Editing a nanobody against an archaeal cytidylate kinase

The target was cytidylate kinase from a Candidatus Lokiarchaeota archaeon: MNLVITIAGAHGTGKTTIGKKLSEHFGLQYNSAGQIFRKMAQEQDMTCSEFNEYACDNPEIDKDIDNRTKNLAKTGNVVLDGTLSAWLTHDISTINILFTTPLEIRIERIAERDKLDLDKAKEETLEREQLEKNRFKELYNINITDYSIYDIIINTHTFDINSIMNILITAIEEIKDNNDSNNK

The starting binder was a nanobody, a single antibody variable domain: QVQLQESGGGLEQPGGSLRLSCATSGVSFSSLTMGWYRQAPGKQRELVATFISRDEVEYADFVEGRFTISRDNAKNTVYLQMNGLRPEDTAVYYCHARKLRLAISIITHYWGQGTQVTVSS

A model of the two together, with the target as the first chain:
Amino acid sequence: MNLVITIAGAHGTGKTTIGKKLSEHFGLQYNSAGQIFRKMAQEQDMTCSEFNEYACDNPEIDKDIDNRTKNLAKTGNVVLDGTLSAWLTHDISTINILFTTPLEIRIERIAERDKLDLDKAKEETLEREQLEKNRFKELYNINITDYSIYDIIINTHTFDINSIMNILITAIEEIKDNNDSNNK
Amino acid sequence: QVQLQESGGGLEQPGGSLRLSCATSGVSFSSLTMGWYRQAPGKQRELVATFISRDEVEYADFVEGRFTISRDNAKNTVYLQMNGLRPEDTAVYYCHARKLRLAISIITHYWGQGTQVTVSS
Repeated sequence: MNLVITIAGAHGTGKTTIGKKLSEHFGLQYNSAGQIFRKMAQEQDMTCSEFNEYACDNPEIDKDIDNRTKNLAKTGNVVLDGTLSAWLTHDISTINILFTTPLEIRIERIAERDKLDLDKAKEETLEREQLEKNRFKELYNINITDYSIYDIIINTHTFDINSIMNILITAIEEIKDNNDSNNK
Repeated sequence: QVQLQESGGGLEQPGGSLRLSCATSGVSFSSLTMGWYRQAPGKQRELVATFISRDEVEYADFVEGRFTISRDNAKNTVYLQMNGLRPEDTAVYYCHARKLRLAISIITHYWGQGTQVTVSS
């Protein structure tokens, strides 16, 4: 069975760690929009920083990232990590997962990771997330706070990582079992 | 190479008006989110006004309706119309641009060299 799992979550939710663990457990490829971008930079013999400057003068780069994400979904057996992943691939994805964490907890995690004081981490996080929300609406007409596309929304503060993994593995196994049953 | 070039600063009397301009080059203007900051001597740089989307603008509280940010996409230029100037508006005014790459969630910041605004006491 071709598994196509999408994951999303704001900064500081821990989604990348969980996504990589899911891909390892199910034997899937793990891909993020960032990894696609870095691979495109390598194809042009550029650093990621050089390619970022190049991309601002070539709007087709964003379309190419989106198309590569869709093609990975069509190939199957993949975890797609990115805010757009569910929106781009919902017609063929097996399950769309959103990770949440209360803002205060996310700010604390970001501050520790980036070695910033809490007030600065809060200011930068709020600015980034507002700008991201606005750009997704402007470019894709997507309201990223509309969670209706997700099949599972899970709070990564309430549950430790092992509990999250057990919950998600169970949900994915149930989907696999249901698909086998429906062909009777 | 991204360049931000401010103009329009100068000396003005209290209650007067100035219009600041910031021309951009070296990047697609539509990929930028533009704003204005200021820095008075001995103080930290502070927000004056910024676009937060194509159609939405944020102003600092001290603006009190006196300043208006606008843009001309055909000229790749952002403006700050400053009315009702006060001596406490005296500062160097900086054009600011942010470029967000959604795929990697990186914000690149660009700053102009600044233009002096002086309001006599």

The site was mostly helical, and the binder's third antigen-binding loop, CDR3, covered much of it. In that loop, Leu100, Leu102, Ile104 and Ile107 lay against a surface that included the target's Phe37, Leu131 and Phe136, while the binder's Arg98 and Arg101 formed salt bridges with target Glu127 and Asp62. CDR1 touched target Cys56 and Leu131, and CDR2 ran alongside target Asn134 and Glu138. Residues are numbered sequentially along each chain, without an antibody numbering scheme.

Every structure and every verdict on binding here came from computation, and none from measurement. Each variant was made by editing the running best binder, initially the starting design, and was then compared with it.

The first variant changed Ala103 to Thr and Ile106 to Lys, and predicted binding was reduced. In CDR3, Ala103 had rested against target Ala33 and shared a backbone hydrogen bond with target Gly34. Threonine exchanged these for a hydrogen bond to target Asp62 and contact with target Ile65. Its larger, branched side chain may have kept the two backbones apart. Position 106 had no lasting contact in either form, although the lysine could not be cleared of blame.

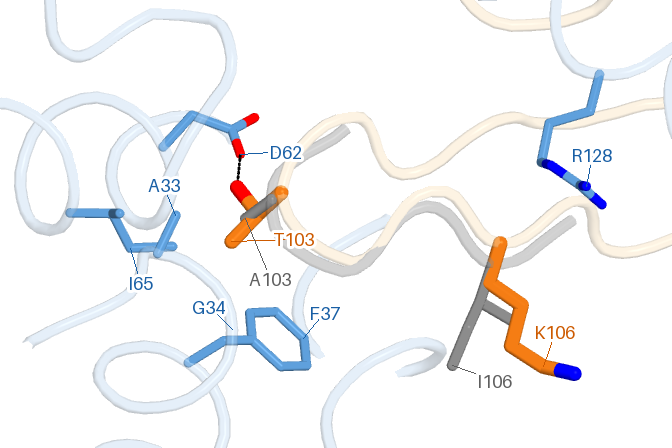
Ala103 to Thr and Ile106 to Lys, with old side chains in gray, new ones in orange, and target residues, including Ala33, Gly34, Asp62 and Ile65, in blue. The close-ups each come from a single predicted structure, whose polar contacts are dashed; the text goes by what most predictions agree on, which may be fewer bonds.

With Ile104 to Ser and Ile107 to Ala, computed binding went down sharply. Within CDR3, Ile104 had leaned on target Phe37 and Cys48, and Ile107 on target Arg128 and Leu131. The variant could not be placed reliably on the target, so its contacts were unknown. Both edits removed hydrophobic bulk from the interface, a plausible cause of the loss, but their shares could not be separated.

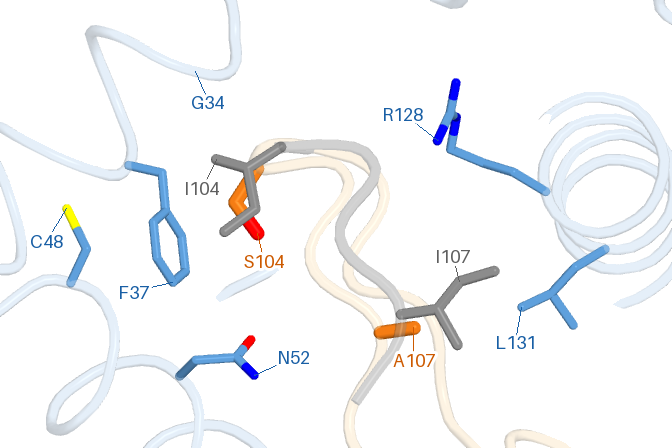
Ile104 to Ser and Ile107 to Ala, shown with target Phe37, Cys48, Arg128 and Leu131.

Ser53 to His together with Leu102 to Thr was strongly disfavored by the calculation. Ser53 in CDR2 had touched target Asn134, and Leu102 in CDR3 had nestled among target Glu132, Arg135 and Phe136. No dependable model of the new complex emerged. Threonine is shorter and more polar than leucine and may have covered the target's aromatic ring poorly, though the bulkier histidine could also have contributed.

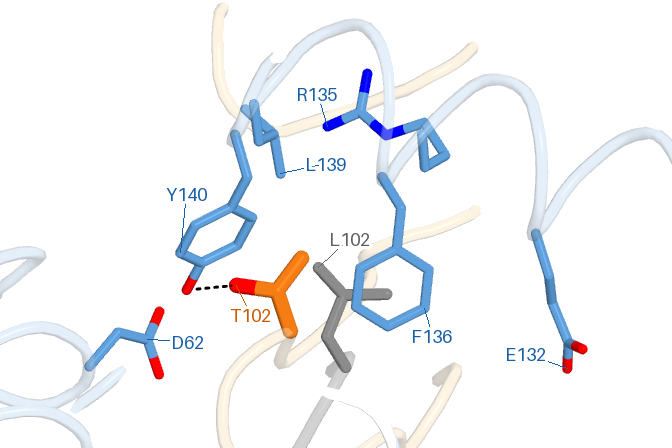
Leu102 to Thr, shown with target Glu132, Arg135 and Phe136.

Arg54 to Thr and Leu102 to Tyr left predicted binding essentially unchanged, and the starting design stayed the running best. In CDR2, Thr54 kept the backbone hydrogen bond to target Glu138 and added one through its side chain. Tyr102 stayed against target Phe136, left target Glu132 and Arg135, and reached target Asp62 and Leu84, with a hydrogen bond to target Asp66. Elsewhere, binder Ile52 and Arg98 gained contact with target Gln130 and Leu131, respectively, while binder Leu100 parted from target Arg135 and binder Ser105 lost its bond to target Glu132. Gains and losses may have cancelled, and there appeared to be room for an aromatic ring at 102.

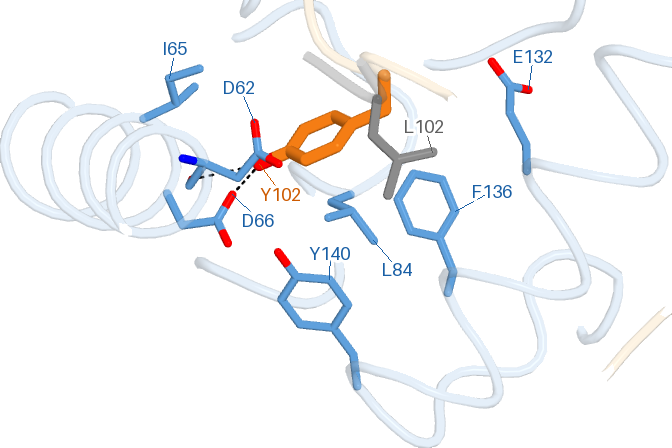
Leu102 to Tyr among target Asp62, Asp66, Leu84 and Phe136.

Changing Ser53 to Gln and Ile104 to Met was expected to hurt binding. The original residues had touched target Asn134 from CDR2 and target Phe37 and Cys48 from CDR3, but the new arrangement was too uncertain to interpret. Methionine is hydrophobic like isoleucine, yet longer, unbranched and more flexible. Shape may therefore have mattered at 104, or the longer side chain may have fitted badly at 53.

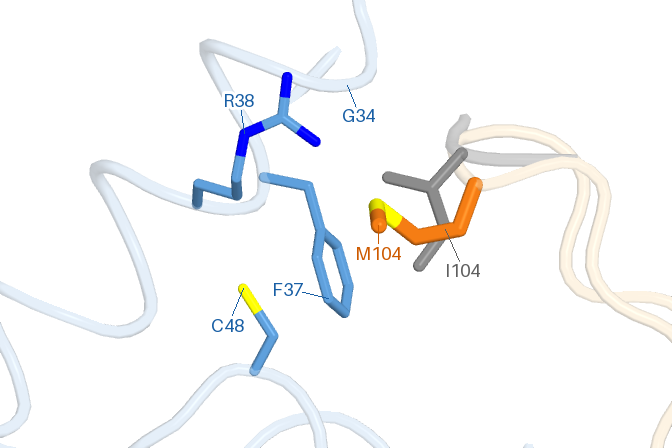
Ile104 to Met, shown with target Gly34, Phe37, Arg38 and Cys48.

The CDR3 edits Arg98 to His and Leu102 to Ile greatly reduced predicted binding. Arg98 had paired with target Glu127, a salt bridge that the shorter, mostly neutral histidine would be unlikely to keep. Isoleucine branches closer to the backbone than leucine and might have sat less well against target Phe136. Both ideas remained conjecture, because the calculation did not settle on a trustworthy binding geometry.

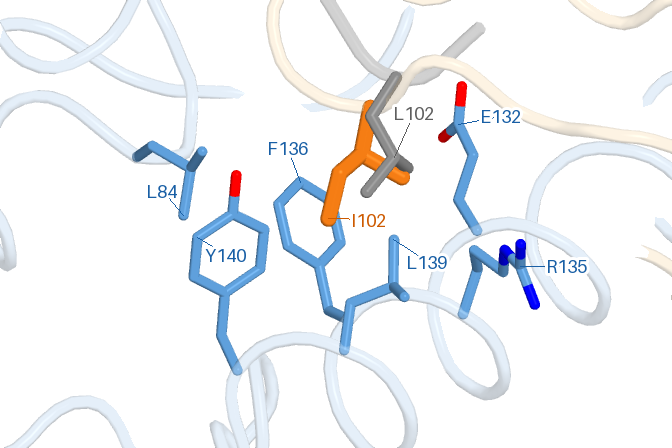
Leu102 to Ile, shown with target Glu132, Arg135, Phe136 and Leu139.

Computed binding went down with Ile52 to Leu and Tyr110 to Ala. Position 52 in CDR2 kept its hydrogen bond to target Asn134, as a bond made by the backbone often can. At the end of CDR3, alanine lost the hydrogen bond that Tyr110 had made to target Glu53 and found no replacement. Removing the tyrosine, both ring and hydroxyl, was the more visible change and a possible cause.

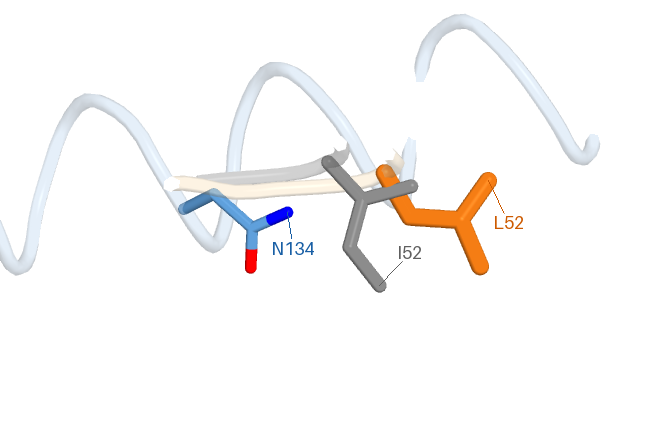
Ile52 to Leu beside target Asn134.

The single edit Lys99 to Arg improved predicted binding, and this variant became the running best. The CDR3 lysine had touched target Cys56 and hydrogen bonded to the backbone of target Asn52. Arginine kept both interactions and added a hydrogen bond to that asparagine's side chain and a salt bridge with target Glu53. Its broad guanidinium group can serve several partners at once, which probably outweighed the contacts lost between binder Leu100 and target Arg135 and between binder Arg101 and target Ala55.

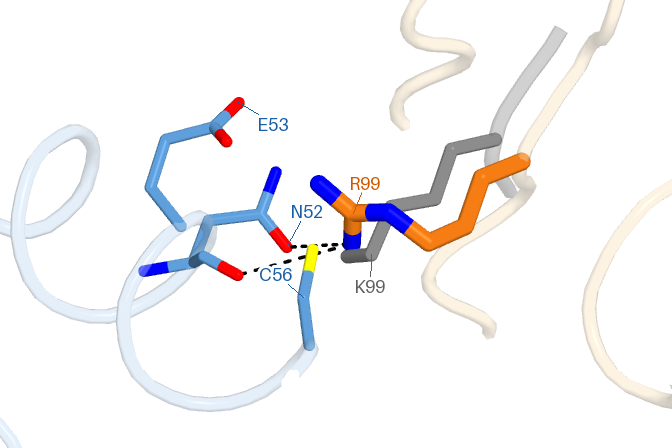
Lys99 to Arg beside target Asn52, Glu53 and Cys56.

Ser53 to Gly made no appreciable difference to computed binding and was not carried forward. Serine had rested against target Asn134, whereas glycine only grazed it. Because this CDR2 edit stood alone, it suggested that the serine side chain contributed little. It did not show whether a larger residue would fit there.

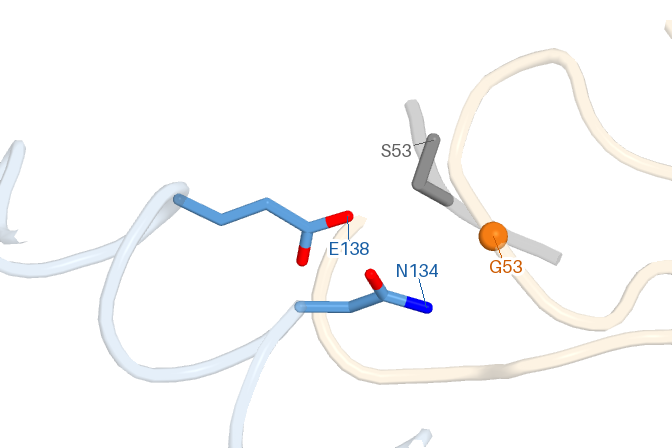
Ser53 to Gly near target Asn134 and Glu138.

Thr33 to Tyr with Arg99 to Tyr was favored by the calculation, and both edits entered the running best. In CDR1, Thr33 had touched only target Leu131. Tyrosine kept that contact, extended along target Arg135 and hydrogen bonded to target Glu138, using a ring and a hydroxyl well suited to such a mixed surface. In CDR3, Tyr99 remained against target Cys56 but gave up the polar links to target Asn52 and Glu53, and binder Tyr110 also lost its bond to that glutamate. The contacts pointed toward Tyr33 as the source of the gain, but neither edit was tested alone.

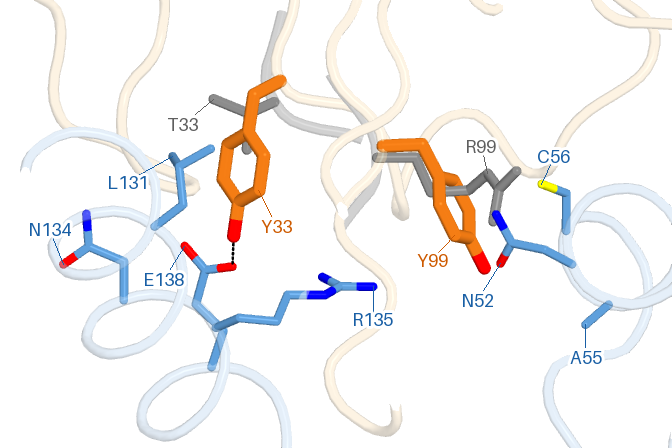
Arg99 to Tyr and Thr33 to Tyr, shown with target Asn52, Cys56, Leu131, Arg135 and Glu138.

When Ser53 to Met was combined with Leu102 to Asn, predicted binding fell steeply. Met53 kept contact with target Asn134 and also reached target Glu138. Asn102 still touched target Phe136 but no longer met target Glu132 or Arg135, and binder Ser105 lost its hydrogen bond to target His11. The losses clustered in CDR3, suggesting that a polar amide was a poor substitute for leucine's hydrocarbon surface, though a cost from the methionine remained possible.

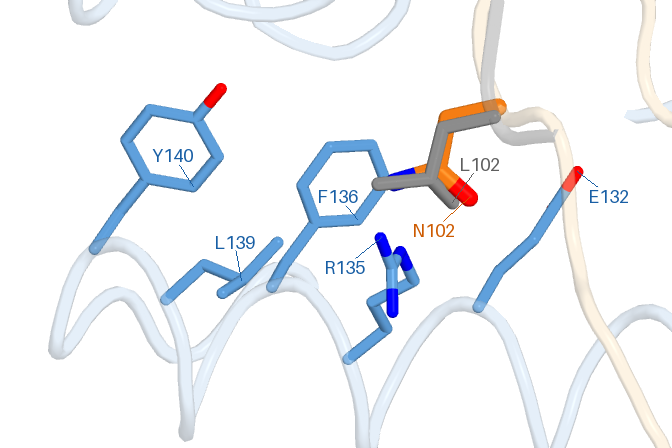
Leu102 to Asn, shown with target Glu132, Arg135 and Phe136.

The calculation disfavored Ser105 to Gly paired with Tyr110 to Arg, both in CDR3. Ser105 had hydrogen bonded to target His11 and Glu132, whereas glycine, with no hydroxyl, merely brushed target Arg128 and Glu132. Tyr110 by then had only marginal contact with target Glu53 and Cys56, and arginine formed a salt bridge with the glutamate. That bridge did not rescue the variant, perhaps because the serine's bonds were worth more or because glycine loosened the loop.

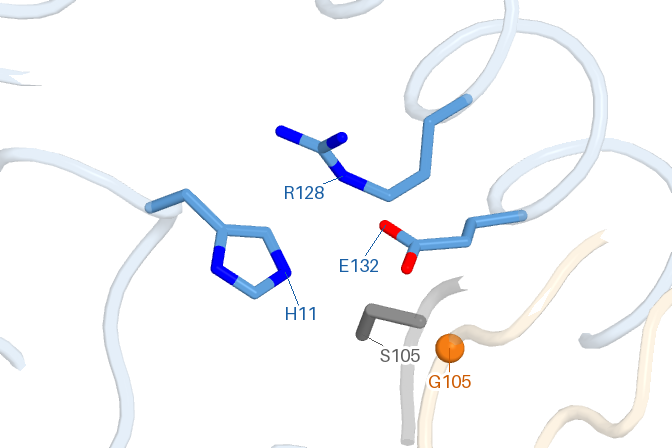
Ser105 to Gly near target His11, Arg128 and Glu132.

With Ile104 to Thr and His109 to Arg, computed binding went up, and both CDR3 edits were carried forward. Threonine, which branches near the backbone as isoleucine does, preserved the contact with target Phe37. His109 had scarcely reached target Glu127, but the longer, positively charged arginine formed a salt bridge with it. This charge pairing was the likeliest explanation, although the threonine's own effect was not isolated.

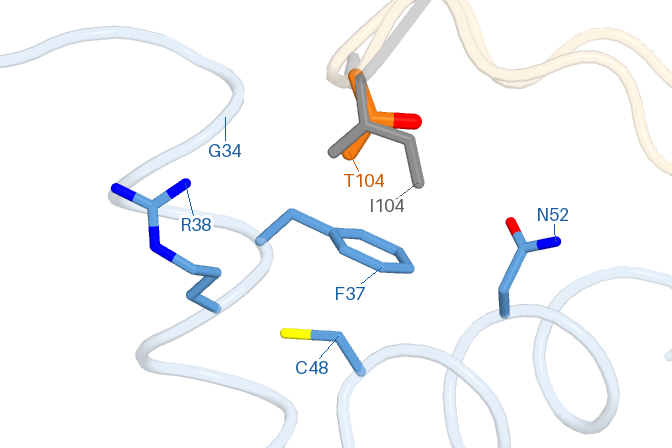
Ile104 to Thr, shown with target Gly34, Phe37, Cys48 and Asn52.

Ser31 to Gly and Arg109 to Gln reduced predicted binding. In CDR1, Ser31 had hydrogen bonded to target Arg135, which glycine hardly contacted. In CDR3, neutral glutamine lost the salt bridge with target Glu127 and found no regular partner. Binder Ile52 also lost contact with target Gln130. The result fitted a useful role for the charge at 109, but either edit could have been costly.

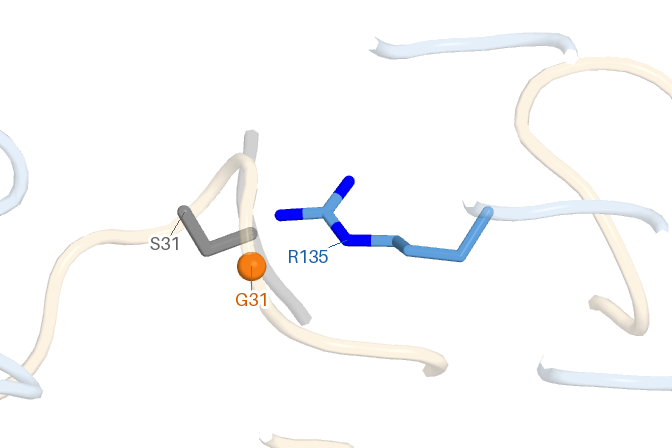
Ser31 to Gly beside target Arg135.

Ser28 to Thr with Arg98 to Tyr was expected to hurt binding severely. In CDR1, Thr28 kept the backbone hydrogen bond with target Cys56 and added hydrogen bonds to that residue's backbone and to target Asp57. In CDR3, Tyr98 still lay against target Leu131 but lost the salt bridge with target Glu127. Binder Tyr33, Ile52 and Ile107 also lost their respective contacts with target Leu131, Gln130 and Glu127. The arginine may have held this whole stretch of helix against the binder, a role that extra bonds elsewhere could not replace.

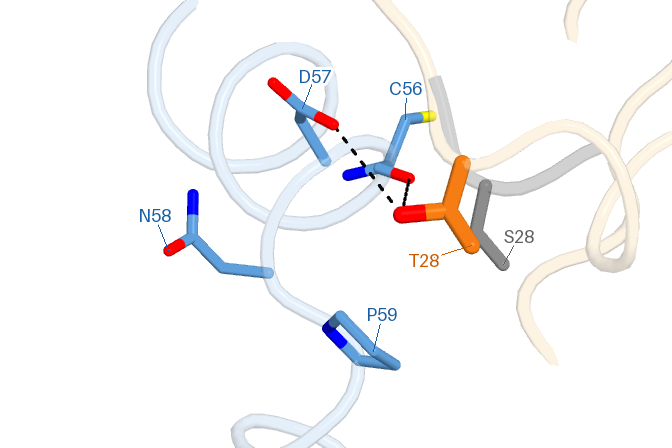
Ser28 to Thr beside target Cys56, Asp57, Asn58 and Pro59.

The best design overall carried Thr33 to Tyr, Lys99 to Tyr (by way of Arg), Ile104 to Thr and His109 to Arg. Its predicted binding was greatly improved over the start, and its interface was modelled with confidence.

Its sequence was: QVQLQESGGGLEQPGGSLRLSCATSGVSFSSLYMGWYRQAPGKQRELVATFISRDEVEYADFVEGRFTISRDNAKNTVYLQMNGLRPEDTAVYYCHARYLRLATSIITRYWGQGTQVTVSS

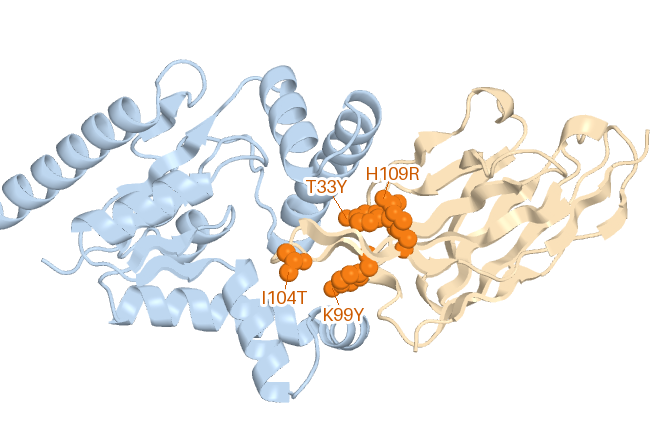
The whole final complex, with the target in pale blue, the binder in pale orange and the side chains that differ from the start as orange spheres.

Taken together, the predictions favored a CDR3 with a hydrophobic center and well-placed positive charges. Binder Arg98 and Arg109 paired with target Glu127, and binder Arg101 with target Asp62. Binder Leu100, Leu102 and Ile107 covered the helix bearing target Leu131 and Phe136, with tyrosine apparently tolerated at 102. The favored designs kept a small alanine at 103 beside target Gly34, a branched isoleucine or threonine at 104 against target Phe37, and a serine at 105 bonded to target His11 and Glu132. Around this center, they favored arginine over lysine at 99, and further favored tyrosines at both 33 and 99, while binder Ser31 and the CDR2 backbone supplied hydrogen bonds to the target's helix.

The predictions argued against removing the charge at binder positions 98 or 109, putting Thr, Asn or Ile at 102, enlarging 53 or 103, putting Ser or Met at 104, and stripping the side chains from 31, 105, 107 or 110. Each of these warnings came from paired edits, so the firmest were those that recurred alongside a visible loss of contact: keep the arginine at 98 and a leucine-sized or aromatic side chain, unbranched near the backbone, at 102.